Side-chain edits in a minibinder against a Methanothrix ThiamineS protein

The site on this ThiamineS protein from Methanothrix poses a mixed chemical problem. Nonpolar side chains on its strands and loops lie among acidic and amide groups, so a binder has to cover the former without stranding the latter. Every structure and binding effect described here is predicted by computation, not measured.

Target sequence: MISVSVRIFAGVESERQLVLPEGTSYYEILDLLGINPETVAITRDGVPVPFNDLVLPGEIEIIRVVSAG

Starting binder sequence: SDEREEARRRWRALSSDARNLLTDAYRLVIEYLRSGGGDEEFAKELEEVRKKIIEQLKKDGISASEALERLKYYFGLSDADPQFKFLKEWLN

Predicted complex (target, then binder):
């Protein structure tokens, strides 16, 4: 299991702590959180990460990239 | 896994300078879109990076379309992703 801290910037800032199996992808984090991957980008230490990469322990940012009403 | 490894290989085959500029452009596009597209400072930085990318791809002998395709597959993006739509229209 790995620990991932997720900061979500989607109008209201929020934070989630996740404990995940090794081999989990960033896509799977979005699915777990109910987030449409077509609406966000993911960064780690401010640098974009590939959605299909395996998640490393630590902190990531999920950033809304669509215009919201 | 074979598709992901191929995507990494094609990405790494770009020059180091091209990869760095394209990654920086992607980061800036994320920040620009997050701001709602009204942040003039990000827009200015994007235009400066765009000029550098055009020069670097010309120097490397690679088209904008090919560079964008490698970026798309490396980062796991689709044509429907707003950040990729932006990059494609912005660079072409």
């Amino acid at each position: 299991m790995i620990s991932v801290s997720v900061r979500i910037f989607a109008g209201v800032e929020s934070e989630r702590q996740l404990v995940l199996p090794e081999g989990t992808s960033y896509y799977e984090i979005l699915d777990l959180l109910g987030i449409n991957p077509e609406t966000v980008a993911i960064t780690r230490d401010g640098v974009p990460v590939p959605f299909n990469d395996l998640v490393l322990p630590g902190e990531i940012e999920i950033i809304r990239v669509v215009s919201a009403g | 896994s074979d598709e992901r490894e191929e995507a990494r290989r094609r990405w790494r085959a770009l020059s180091s300078d091209a990869r760095n500029l394209l990654t920086d452009a992607y980061r800036l596009v994320i920040e620009y879109l997050r701001s709602g597209g009204g942040d003039e400072e990000f827009a200015k930085e994007l235009e400066e990076v765009r000029k550098k990318i055009i020069e670097q791809l010309k120097k490397d002998g690679i088209s904008a379309s090919e560079a964008l395709e490698r970026l798309k597959y490396y980062f796991g993006l689709s044509d429907a992703d707003p950040q990729f739509k932006f990059l494609k229209e912005w660079l072409n």

Initially, the binder's helix 2 lies across target F9, A41, P48, I63 and V65, while helix 4 meets the target loop from P48 to F51. Helix 1 reaches target N52 and D53, and the loop after helix 4 approaches target E38. Each variant is made from, and compared with, the working design, meaning the best so far. Edits always refer to binder residues.

1. Under R4N/T23A, predicted binding is worse. In helix 1, N4 still touches target N52 and hydrogen-bonds to it, where R4 bonded to its backbone. In helix 2, A23 gives up the faint contact of T23 with target V47 and P48. Binder S78 gains a hydrogen bond to target E38. Either shortened side chain could account for the decline.

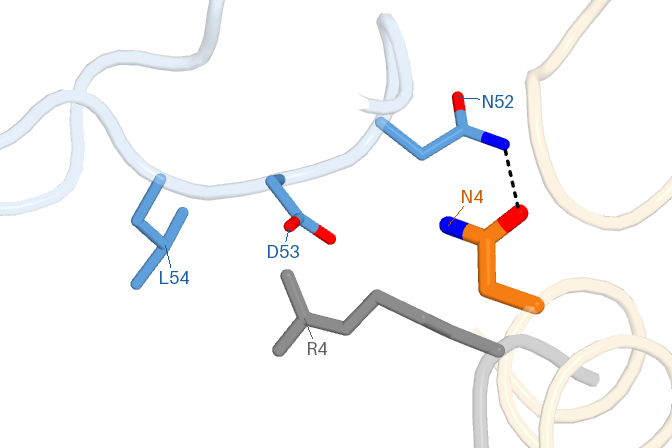
R4N beside target N52, D53 and L54, with the old side chain gray, the new one orange and target residues blue. Each close-up shows one of several predicted models, with close polar atoms joined by dashes; the text follows the consensus of the predictions, so the two can differ.

2. In the presence of R4F, modelled binding appears essentially unaffected. The ring rests against target N52 but cannot make arginine's hydrogen bond, while binder S78 and D81 pick up contacts with target E38. That bond therefore seems replaceable, although the edit is not kept.

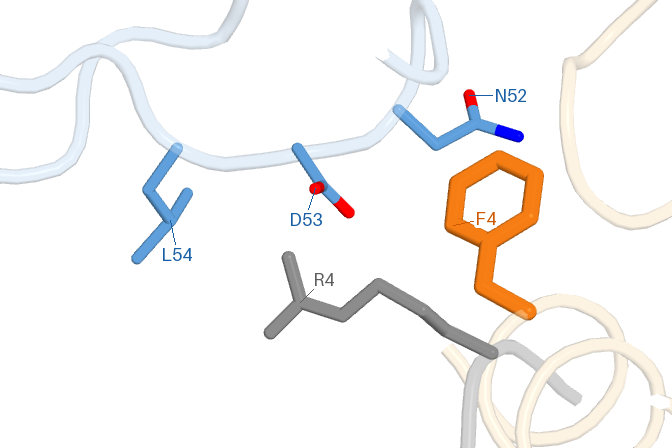
R4F near target N52, D53 and L54.

3. Y74I/D81E is predicted to render the binder far less potent than the working design. Y74, in helix 4, lay against target P50, and loop residue D81 grazed target P37 and E38. The variant cannot be placed reliably on the target. Losing a ring against proline and extending an acid toward E38 are both plausible costs.

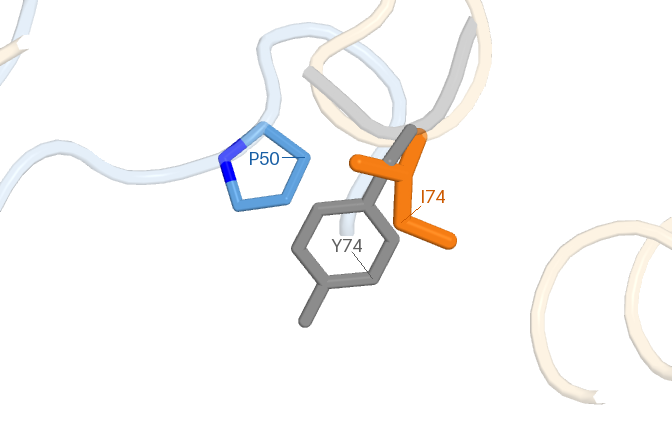
Y74I near target P50, with the variant overlaid on the working design's pose.

4. Carrying R4N/R27E, the binder is expected to bind much less readily. R4 had engaged target N52, and R27 in helix 2 had leaned on target P48. No dependable pose emerges. Glutamate offers proline less aliphatic chain and brings negative charge toward an acidic site, but its effect cannot be separated from that of N4.

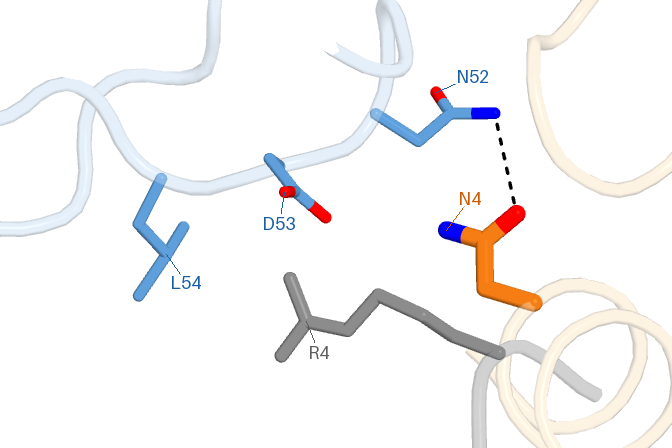
R4N shown with target N52, D53 and L54.

5. Under Y26L, computed binding is worse. This helix 2 position touches target P48 both before and after the edit, so the cost is not a lost partner. A flat aromatic face probably covers the proline ring better than branched leucine does.

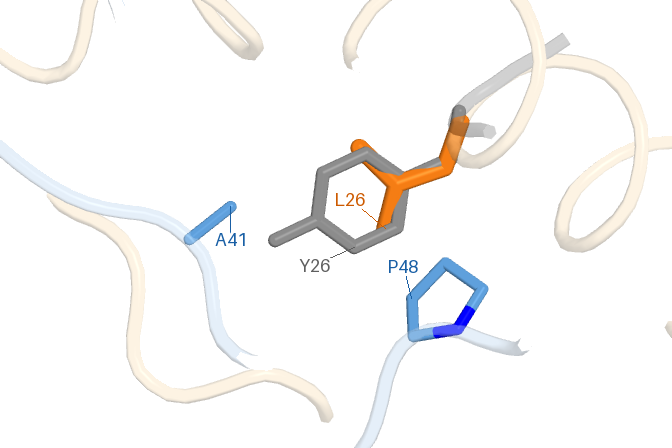
Y26L beside target A41 and P48.

6. In the presence of R4W/I30M, predicted binding appears diminished. R4 met target N52, and I30 in helix 2 sat among target A41, P48 and I63. The new pose is too uncertain to interpret. Flexible methionine may fill that nonpolar patch less snugly, or tryptophan may be too bulky at position 4.

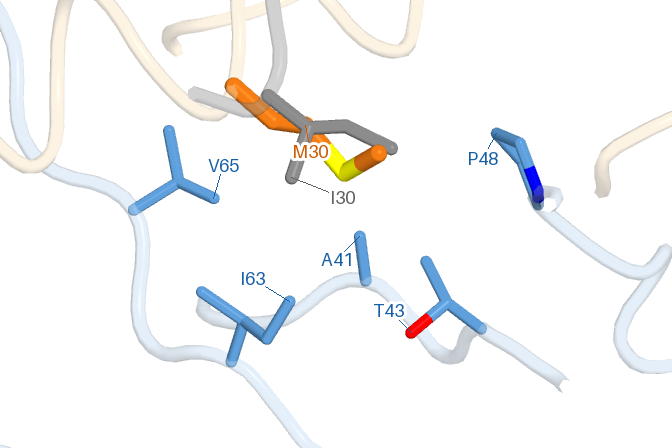
I30M among target A41, T43, P48, I63 and V65.

7. R27V/I30F may leave the binder far less potent, according to the prediction. Both original side chains touched target P48, with I30 also reaching A41 and I63, and the variant finds no trustworthy placement. Phenylalanine could crowd the patch, while valine could fall short of the proline.

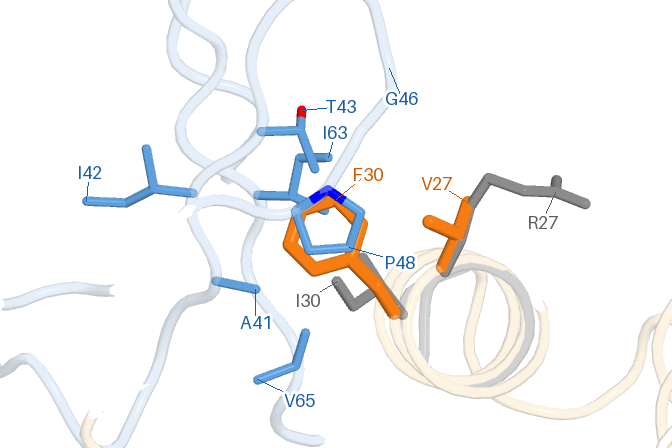
I30F and R27V overlaid on the working design's pose, near target A41, T43, P48 and I63.

8. With R34K/A80S, the binder is modelled to bind about as before. In helix 2, lysine lies against target F9 and I63 as arginine did, presumably through its aliphatic stem. In the loop, S80 hydrogen-bonds to target E38, which alanine only touched. The pair brings no net gain, and the starting sequence remains the working design.

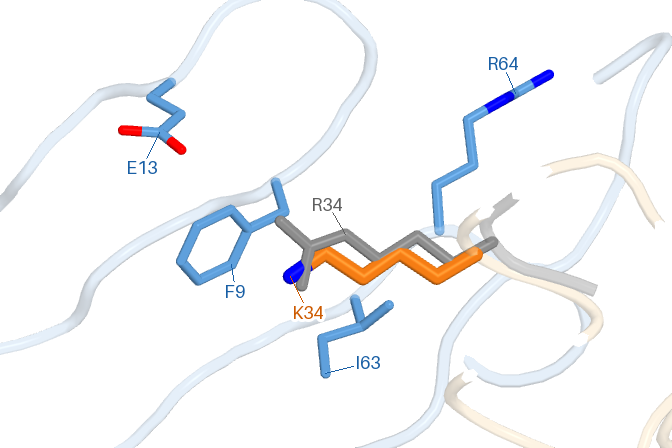
R34K near target F9, E13, I63 and R64.

9. Under R4Y/R34K, predicted binding is better. Y4 rests on target N52 without arginine's backbone hydrogen bond, and K34 retains target F9 and I63. Elsewhere, binder S78 hydrogen-bonds to target E38, D81 touches E38, and Q83 bonds to the backbone of target V40. The gain may reflect a resettling of the interface, and neither edit can be credited alone. Both enter the working design.

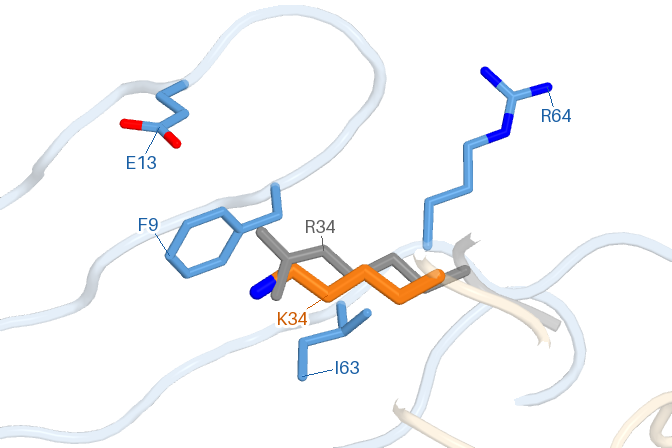
R34K shown with target F9, E13, I63 and R64.

10. In the presence of L77Y/S78T, computed binding appears greatly diminished. Loop residue Y77 presses against target F51, which leucine only brushed, but T78 loses serine's hydrogen bond to target E38. Binder I30 also parts from target I63, although R8 gains a bond to the backbone of target N52. The changes suggest a displaced interface without showing which edit is responsible.

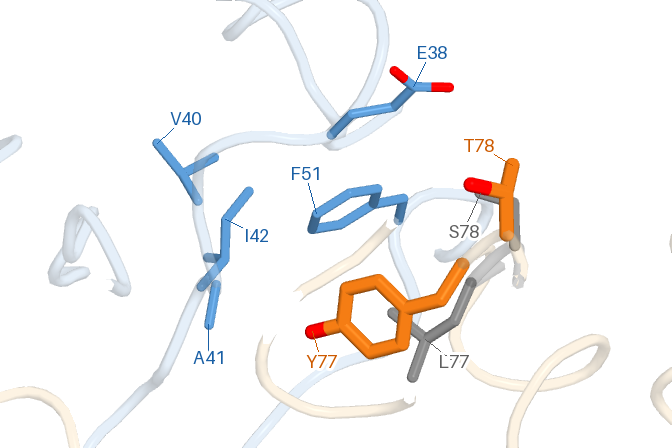
L77Y and S78T near target E38, V40, A41 and F51.

11. L33A/A80R is predicted to make the binder more potent than the working design. In helix 2, A33 still touches target V65, and R80 turns a marginal contact with target E38 into close packing and a salt bridge. Binder I30 now reaches target T43, and K34 pairs with target E61. Charge complementarity may help, as may closer seating of helix 2 with a smaller residue at 33. Both edits are carried forward.

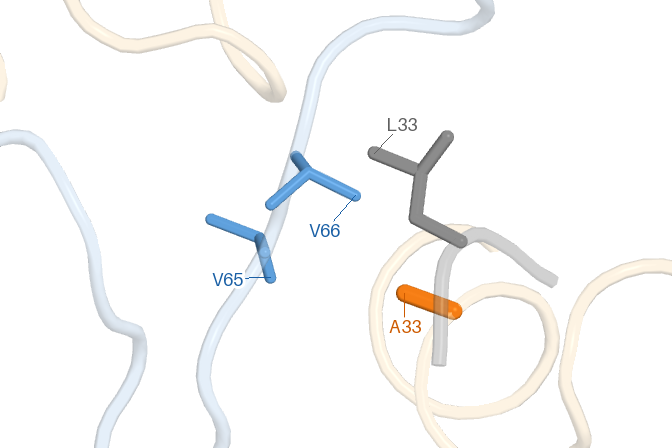
L33A beside target V65 and V66.

12. Bearing K34E/D81Y, the binder is expected to bind less readily. E34 keeps target I63 but loses F9 and the salt bridge to E61, whose charge it now shares. Y81 spreads over target P37, E38 and F51, far beyond aspartate's light touch, while binder S78 loses its bond to E38. The added aromatic contact apparently does not offset these losses.

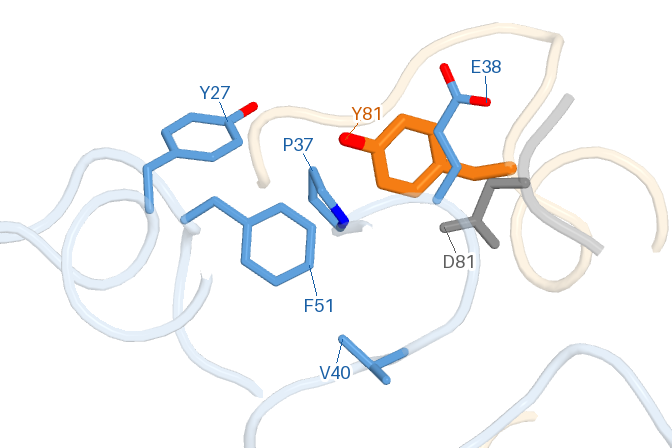
D81Y among target Y27, P37, E38, V40 and F51.

13. Under Y74F/F75Q, modelled binding is far worse. In helix 4, F74 stays against target P50. Q75 keeps P50 and the backbone hydrogen bond to target F51, but loses the contacts phenylalanine made with P48 and V49. Poorer nonpolar cover at 75 is the likelier cause, though removal of the Y74 hydroxyl is not tested separately.

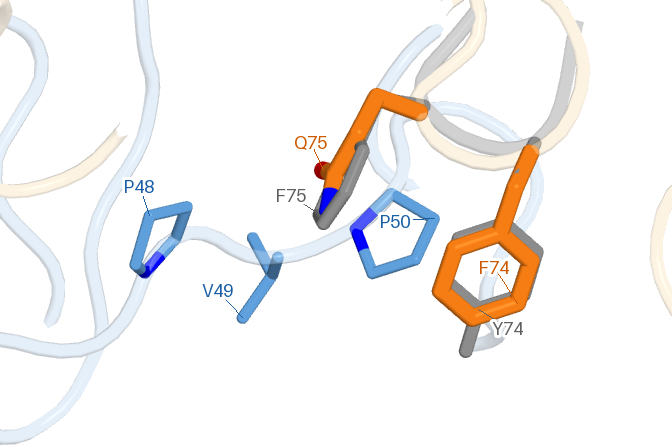
F75Q and Y74F beside target P48, V49 and P50.

14. In the presence of L77Y alone, predicted binding appears greatly diminished. Leucine only skirted target F51, and with tyrosine the complex has no reliable pose. The larger ring may not fit without disturbing the loop, and this edit could suffice to explain variant 10.

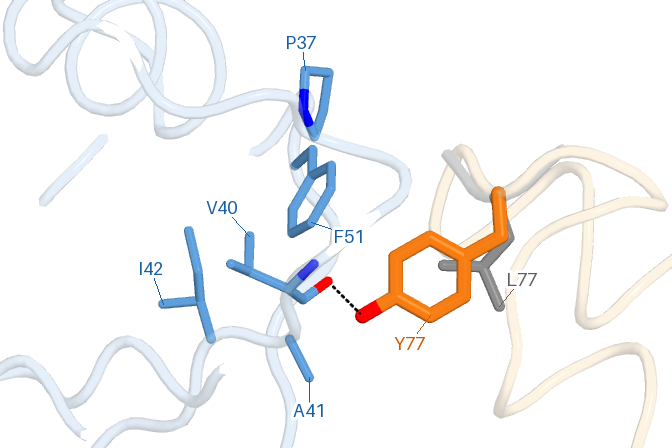
L77Y near target P37, V40, A41, I42 and F51.

15. K34R may render the binder less potent, by the same computation. Arginine preserves contact with target F9 and I63 but loses the salt bridge to E61. Because the charge is unchanged, lysine's advantage in this background probably lies in its reach and geometry.

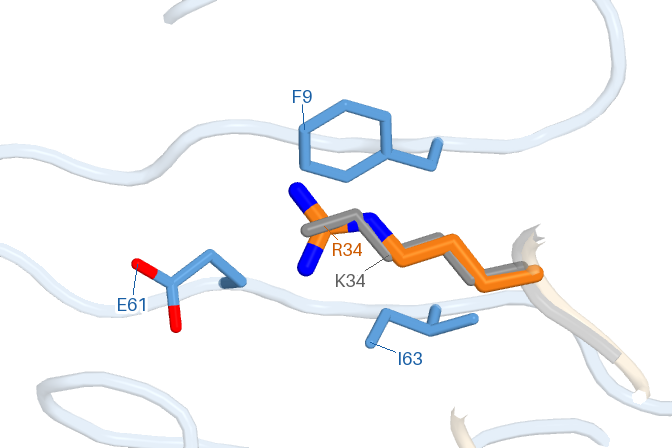
K34R beside target F9, E61 and I63.

16. With G37E/D81T, the binder is predicted to bind more readily. Binder loop position 37 has no stable target contact as either residue, and T81 only brushes target E38, much as aspartate did. The contacts do not explain the gain, although removing an acid near E38 might contribute. Both edits join the working design.

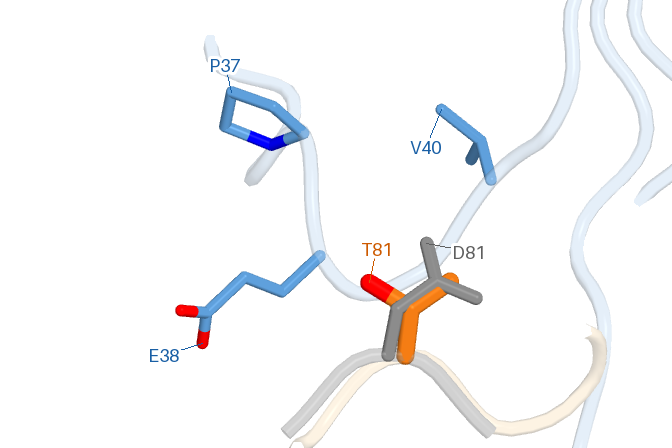
D81T near target P37, E38 and V40.

17. Under S78T, computed binding is better, and the edit is kept. Like serine, threonine touches target E38 and hydrogen-bonds to it, and its extra methyl may steady the loop. In variant 10 the same edit lacked this bond, suggesting that it depends on its surroundings, which there included Y77.

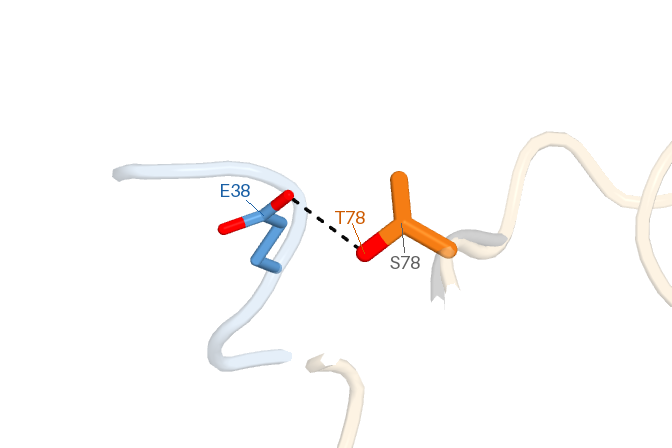
S78T beside target E38.

Variant 17, carrying R4Y/L33A/R34K/G37E/S78T/A80R/D81T, is the best design overall. It is predicted to bind far better than the starting design, with a confidently modelled interface.

Final binder sequence: SDEYEEARRRWRALSSDARNLLTDAYRLVIEYAKSGEGDEEFAKELEEVRKKIIEQLKKDGISASEALERLKYYFGLTDRTPQFKFLKEWLN

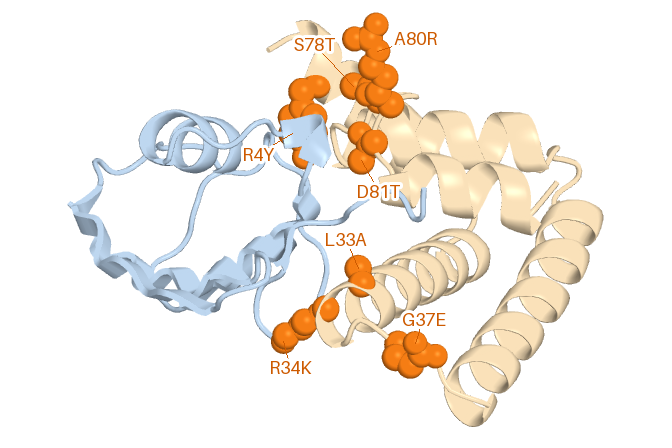
The final complex, with the target pale blue, the binder pale orange and side chains that differ from the start as orange spheres.

The predictions favor a binder that covers target P48 and its nonpolar neighbors closely. Binder Y26 and F75 supply aromatic rings, with F75 also spanning target V49 and P50 and bonding through its backbone to F51. Binder Y74 rests on target P50, R27 on P48, and I30 among A41, T43, P48 and I63. Alanine at 33 suffices against target V65.

Around this core, the predictions favor partners for the target's acids. Binder K34 lies along target F9 and I63 and pairs with E61. T78 offers target E38 a hydroxyl, with R80 alongside, although the R80 salt bridge does not persist in the final model. Binder Y4 touches target N52 and, in that model, hydrogen-bonds to D53.

Single edits argue against leucine at 26, tyrosine at 77 and, once the E61 salt bridge has formed, arginine at 34. Paired edits suggest, less firmly, avoiding acids at 27 and 34, methionine or phenylalanine at 30, and loss of the rings at 74 and 75.